The starting design is a nanobody that sits against its target, an mRNA interferase from Hyphomicrobiales, using all three CDR loops and part of its framework.

Target: MTRPIGGRPLAAKPGDYCPEAGDVIWIDLDPTLGHEQSGRRPAIVVSPRSYNAVAGLCVICPITSRVRGYPFEAVLPEGASVRGVVLADQPRSISWEKRPIMPAGRAPDALLTEVRERLAALLGIE

Starting nanobody: QVQLVESGGALVQPGGSLRLSCAASGRSISTYEMRWYRQAPGKEREWVAYISKDGTTTLYEDSVKGRFTISRDDARNTVYLQMNSLKPEDTAVYYCAATRRLRGYLAYYWGQGTQVTVSS

Here is the predicted structure of the unmutated complex.
């Protein structure tokens, strides 16, 4: 079983949130040692809400302030809610139902397009 | 397919200024993201600056922020790096690079580099 079973809760929790493609969220991606690698990082949601709501999962790409100039980095425009680059070659499937996440606004549509195009290149689509 | 030629590298004194040019041929740069990199002797090549396809987003490595400015002139098919307040640590070969998204592929083209030397 690679997907959660069952429907969406009617009102699963106070402040119910279901990720939508283009949303920016704070999430703990790597709780390896707790305090050494403080866990919250921003990420962009790339999977659509129609999938996310049914699956209880979403696909995200992390955002980092550590810019290397690597072509799979999608650069966030000035004025974005977080600063840095999206690591479009590091997609990760996460359970938004089981992980603490905090919505942090939306990315411009152009940025989501840039991230998805890099994912397509990564996966050899077309 | 796109060919990039950097120029403008020179020997300058600390505190001086240079403007590097990256002239493109073969294709218009209007659909490319453009970047500058540098490689100092004995070091890995490192990113310096970025400019988006439409020129509205720029980003700089921390050590050059406020001193270097990337710009593009798509009509002249050229990207520039204005370097002010130069320091000996800026000594390197400077490269420009162009990136374009293609179906299933991320095309990536480099120039041959231009030497910048900052010494008293």

Residues are numbered sequentially along each chain, not by an antibody scheme. The binder's R35, Y37 and W47 meet the target loop around G69, while its Y50 and L59 cover target V75. Binder E33 and K53 form salt bridges with R118 and E114 on a target helix, and CDR3 stretches from target P71 to the C-terminal E126. All structures and binding calls here are predicted, not measured.

Trial 1 is R35L/R103N. Judged against the start, its predicted hold on the target is looser. R35 hydrogen-bonds to the backbone of target G69, and R103 pairs with target E126. Neither replacement offers the same chemistry, but the variant cannot be placed reliably, and either loss could be responsible.

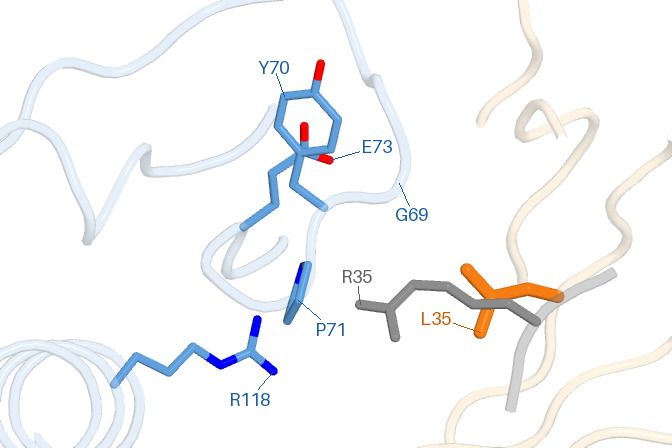
R35L near target G69 and R118, with the old side chain gray, the new one orange and target residues blue. Dashes in these pictures mark polar contacts in a single prediction; only those that persist from model to model count as bonds in the text.

For R101I, trial 2, predicted binding improves greatly. The arginine lies against target E117, whereas isoleucine contacts both E117 and R118. A compact nonpolar group plausibly suits the hydrocarbon stems of these helix residues, and it removes a positive charge near target R118. This becomes the working design.

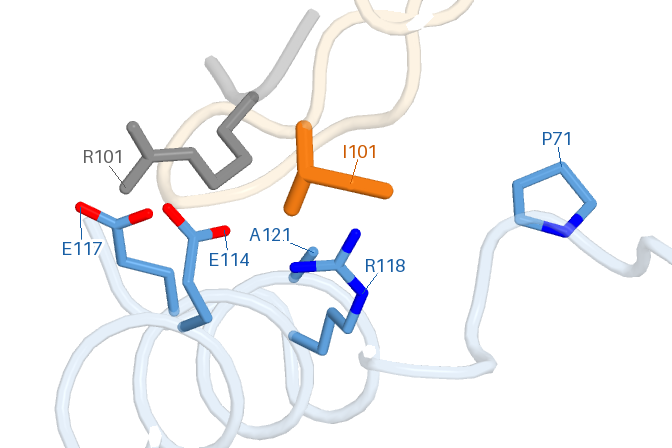
R101I beside target E117 and R118.

Here is the call for trial 3, L102S/Y108Q: predicted binding is up, and both substitutions are kept. Position 102 still only grazes target A121, and glutamine rests on target P71 as tyrosine does. These contacts do not explain the gain.

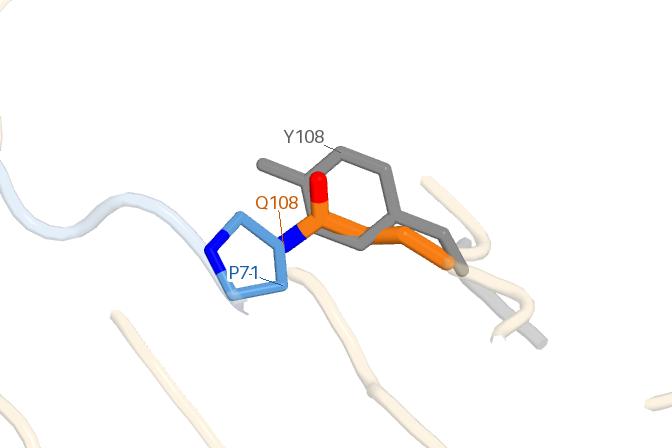
Y108Q beside target P71.

Trial 4 makes I101L/L106I, and against the working design its modelled hold is looser. Position 101 keeps target R118 but loses E117, while 106 keeps target F72 but loses P71. A new salt bridge from binder D62 to target R83 apparently does not compensate. Leucine and isoleucine differ only in branching, so shape seems to matter.

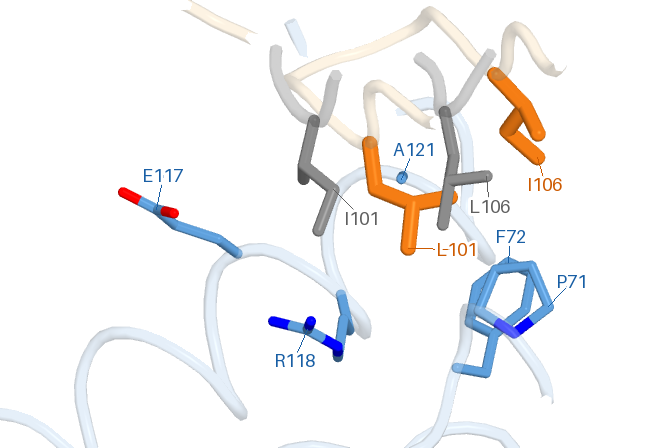
I101L/L106I with target P71, F72, E117 and R118.

With Y50L in trial 5, binding is expected to deteriorate. Leucine still touches target V75, although binder R35 no longer presses against target G69. A broad aromatic ring may cover this strand better than a smaller, branched side chain.

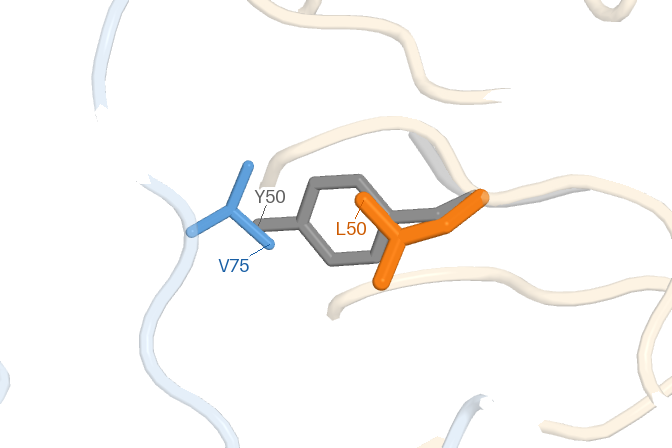
Y50L beside target V75.

The call for trial 6, L59W, is that computed binding is down. Tryptophan keeps target V67 and V75 and adds G84. Elsewhere, binder K53 gains a salt bridge to target E117, while Q108 leaves target P71. The bulky ring may shift how the binder sits, offsetting the added contacts.

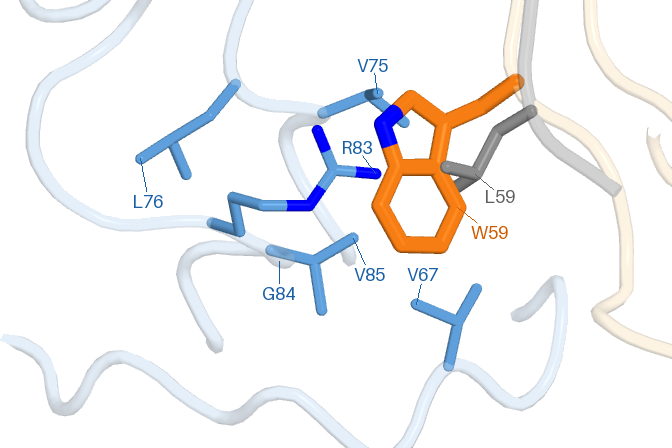
L59W among target V67, V75 and G84.

Trial 7 is E33Q, whose predicted hold is looser than the working design's. Glutamine hydrogen-bonds to target E114 and R118, and binder L106 and Q108 both lose target P71. Glutamate's salt bridge to R118 therefore seems worth the cost of sitting near the negative E114.

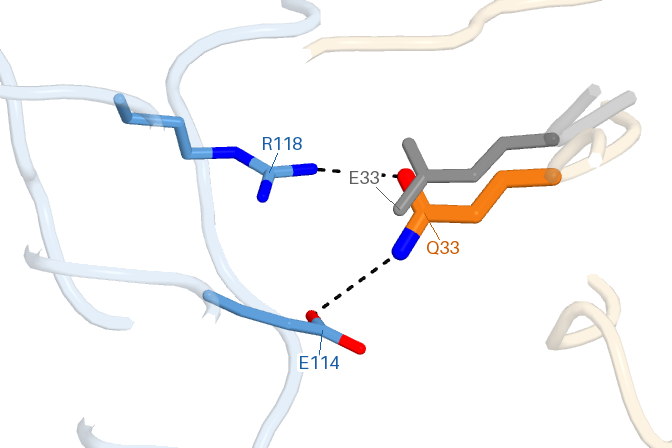
E33Q with target E114 and R118.

For L59N/Y105I, trial 8, modelled binding persists about unchanged. Asparagine keeps target V75 but gives up V67, position 105 still only brushes target A121, and binder Q108 loses target P71. The losses appear tolerable in this pairing, but neither substitution is carried forward.

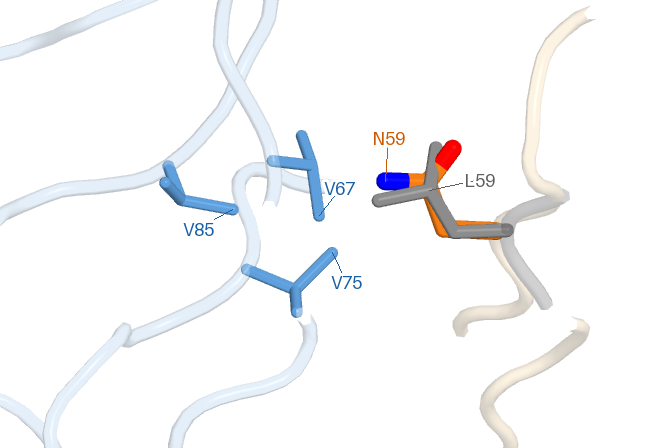
L59N near target V67 and V75.

Trial 9 brings L106P, and predicted binding is down. Proline retains target P71 and F72, binder Y105 joins it there, and R103 reaches target G124. The contacts offer no clear cause, though proline's constrained backbone may strain CDR3.

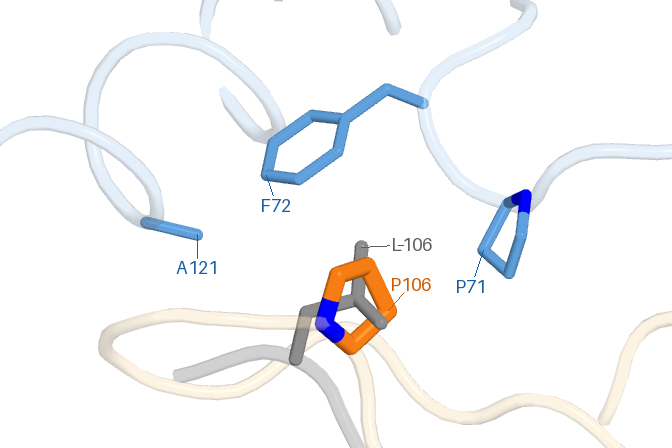
L106P beside target P71 and F72.

In trial 10, Q108N, the computed hold is neither firmer nor looser. The shorter amide scarcely reaches target P71, suggesting that glutamine's contact there contributes little. The working design keeps Q108.

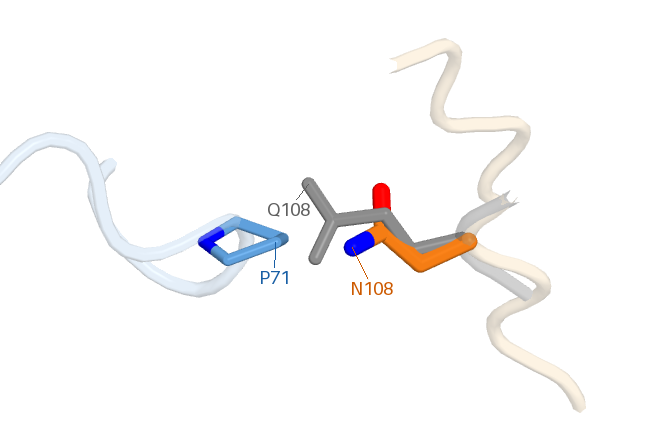
Q108N beside target P71.

For Y50R, trial 11, predicted binding deteriorates sharply. No dependable bound arrangement emerges, so the new contacts are unknown. Tyrosine covers the nonpolar target V75, and burying a charge in its place would probably be costly.

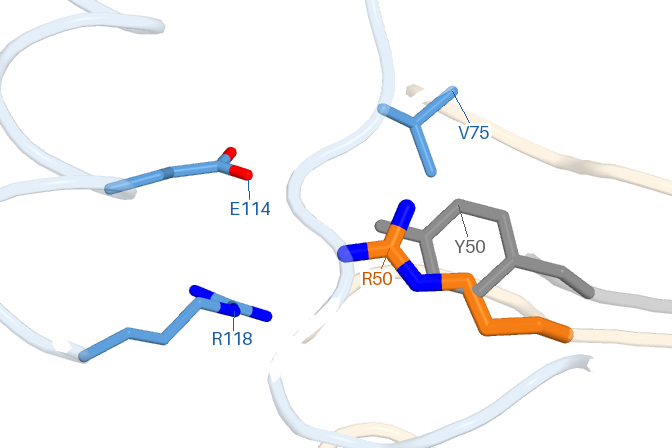
Y50R with target V75, E114 and R118.

Here is the call for trial 12, I101E/G104W: modelled binding is far down. Glutamate loses target R118 and sets its negative charge against target E117. Tryptophan lies against target I125 and E126, but glycine's backbone hydrogen bond to I125 is gone. Repulsion, the lost bond or both could account for the drop.

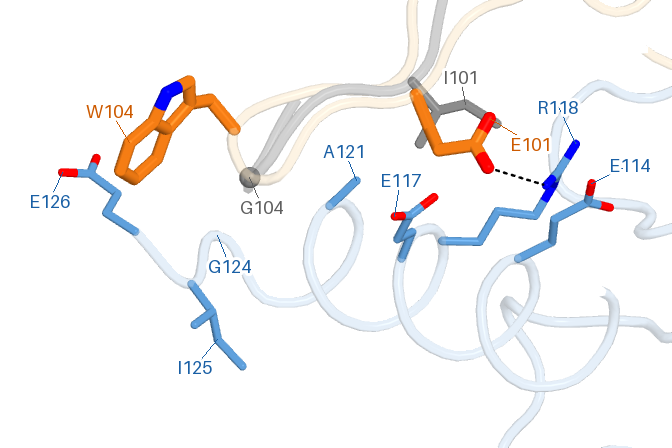
I101E/G104W with target E117, R118, I125 and E126.

Trial 13 makes Y50F/L106I. Judged against the working design, its predicted hold is firmer, and both substitutions are kept. Phenylalanine preserves the ring on target V75 without the hydroxyl. CDR3 rearranges: position 106 moves from target P71 and F72 to A121, and I101 takes over those two residues, leaving target E117 to binder S102. Q108 loses target P71. Neither substitution can be credited alone, and trial 4 shows L106I faring differently with another partner.

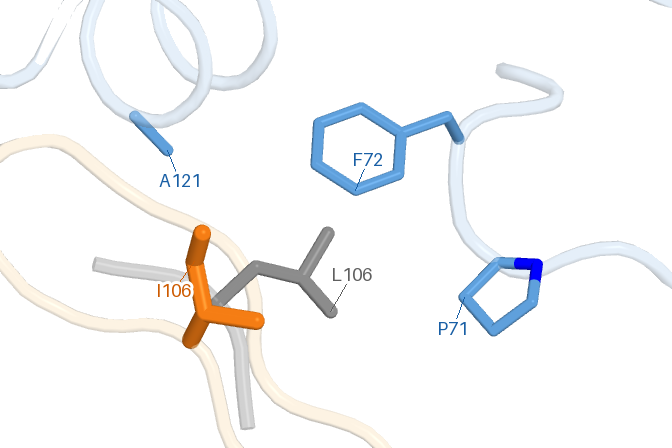
L106I with target P71, F72 and A121.

With E33G/T99L in trial 14, binding is expected to deteriorate severely, and the binder's placement becomes uncertain. Glycine cannot form the salt bridge to target R118, and leucine may crowd target P71 where threonine fits. The first explanation agrees with E33Q, but both could contribute.

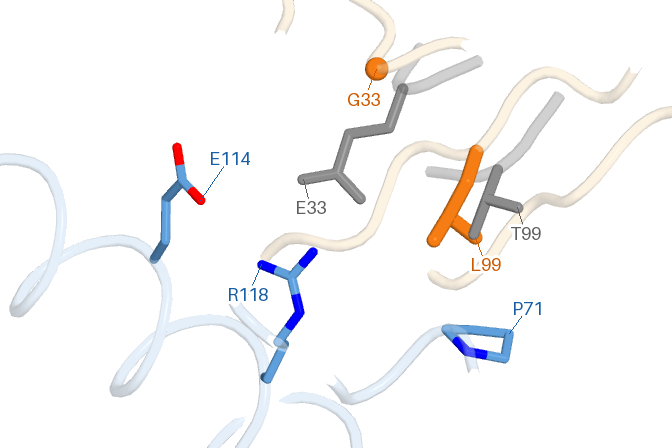
E33G/T99L with target P71, E114 and R118.

The call for trial 15, T58L/I101L, is that predicted binding is down. Position 58 gives up only a glancing touch on target E78. L101 keeps target R118 but cedes P71 and F72 to binder I106. Binder S102 and R103 lose their interactions with target E117, although T57 gains target V75. As in trial 4, leucine looks less suitable at 101, though neither trial isolates it.

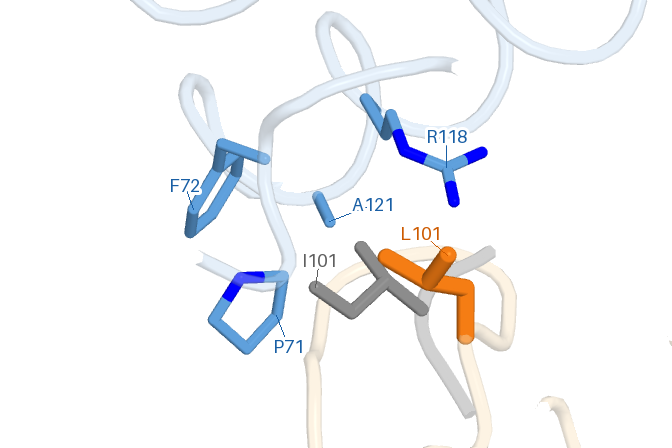
I101L with target P71, F72 and R118.

Trial 16 is S102E, and its modelled hold is about as firm as the working design's. Glutamate touches target E117 as serine does, now with like charges close together, and binder R103 loses a hydrogen bond to the backbone of target E126. The contacts do not explain this tolerance, and S102 stays.

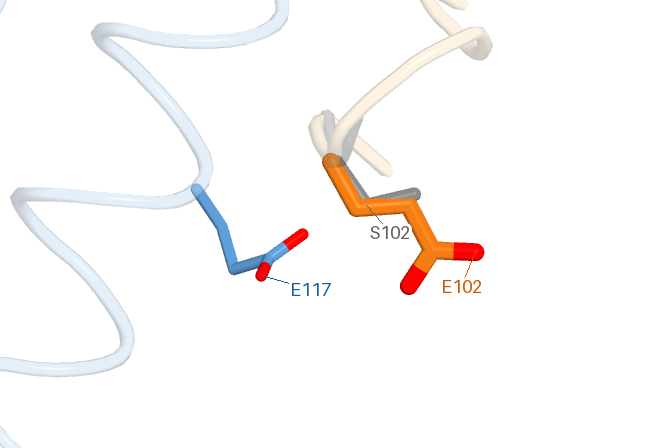
S102E beside target E117.

The best design overall comes from trial 13 and carries Y50F/R101I/L102S/L106I/Y108Q. It is predicted to bind far better than the start, with a confidently modelled interface.

Final nanobody: QVQLVESGGALVQPGGSLRLSCAASGRSISTYEMRWYRQAPGKEREWVAFISKDGTTTLYEDSVKGRFTISRDDARNTVYLQMNSLKPEDTAVYYCAATRISRGYIAQYWGQGTQVTVSS

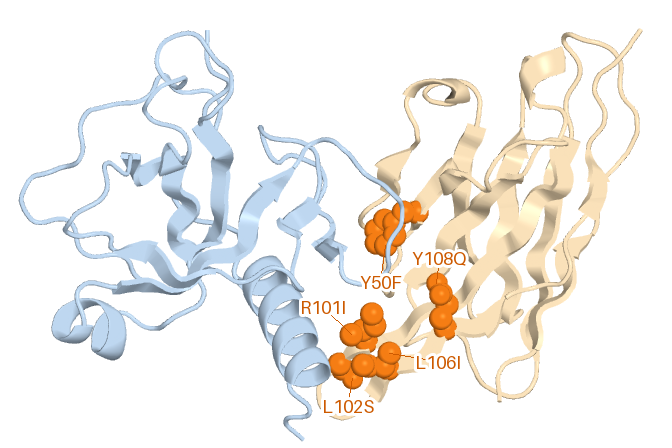
The final complex, with the target pale blue, the binder pale orange and side chains that differ from the start as orange spheres.

Against this target, the predictions favor well-fitted nonpolar contacts surrounded by specific polar ones. The clearest gain is isoleucine at binder position 101, which ends up against target P71, F72 and R118. An aromatic ring at 50 and a moderately sized side chain at 59 cover target V75, while I106 rests on target A121.

Around these, the favored design keeps a negative charge at 33 for target R118, and positive charges at 53 and 103 for target E114 and E117. Binder R35, Y37 and W47 hold the target's G69 loop, T99 meets target P71, and G104 bonds to the backbone of target I125. Binder positions 102, 105 and 108 appear more forgiving.

The predictions argue against leucine or arginine at 50, tryptophan at 59, proline at 106 and neutralizing E33. On the weaker evidence of paired substitutions, they also discourage leucine or glutamate at 101, extra bulk at 99 or 104, and giving up the arginines at 35 and 103.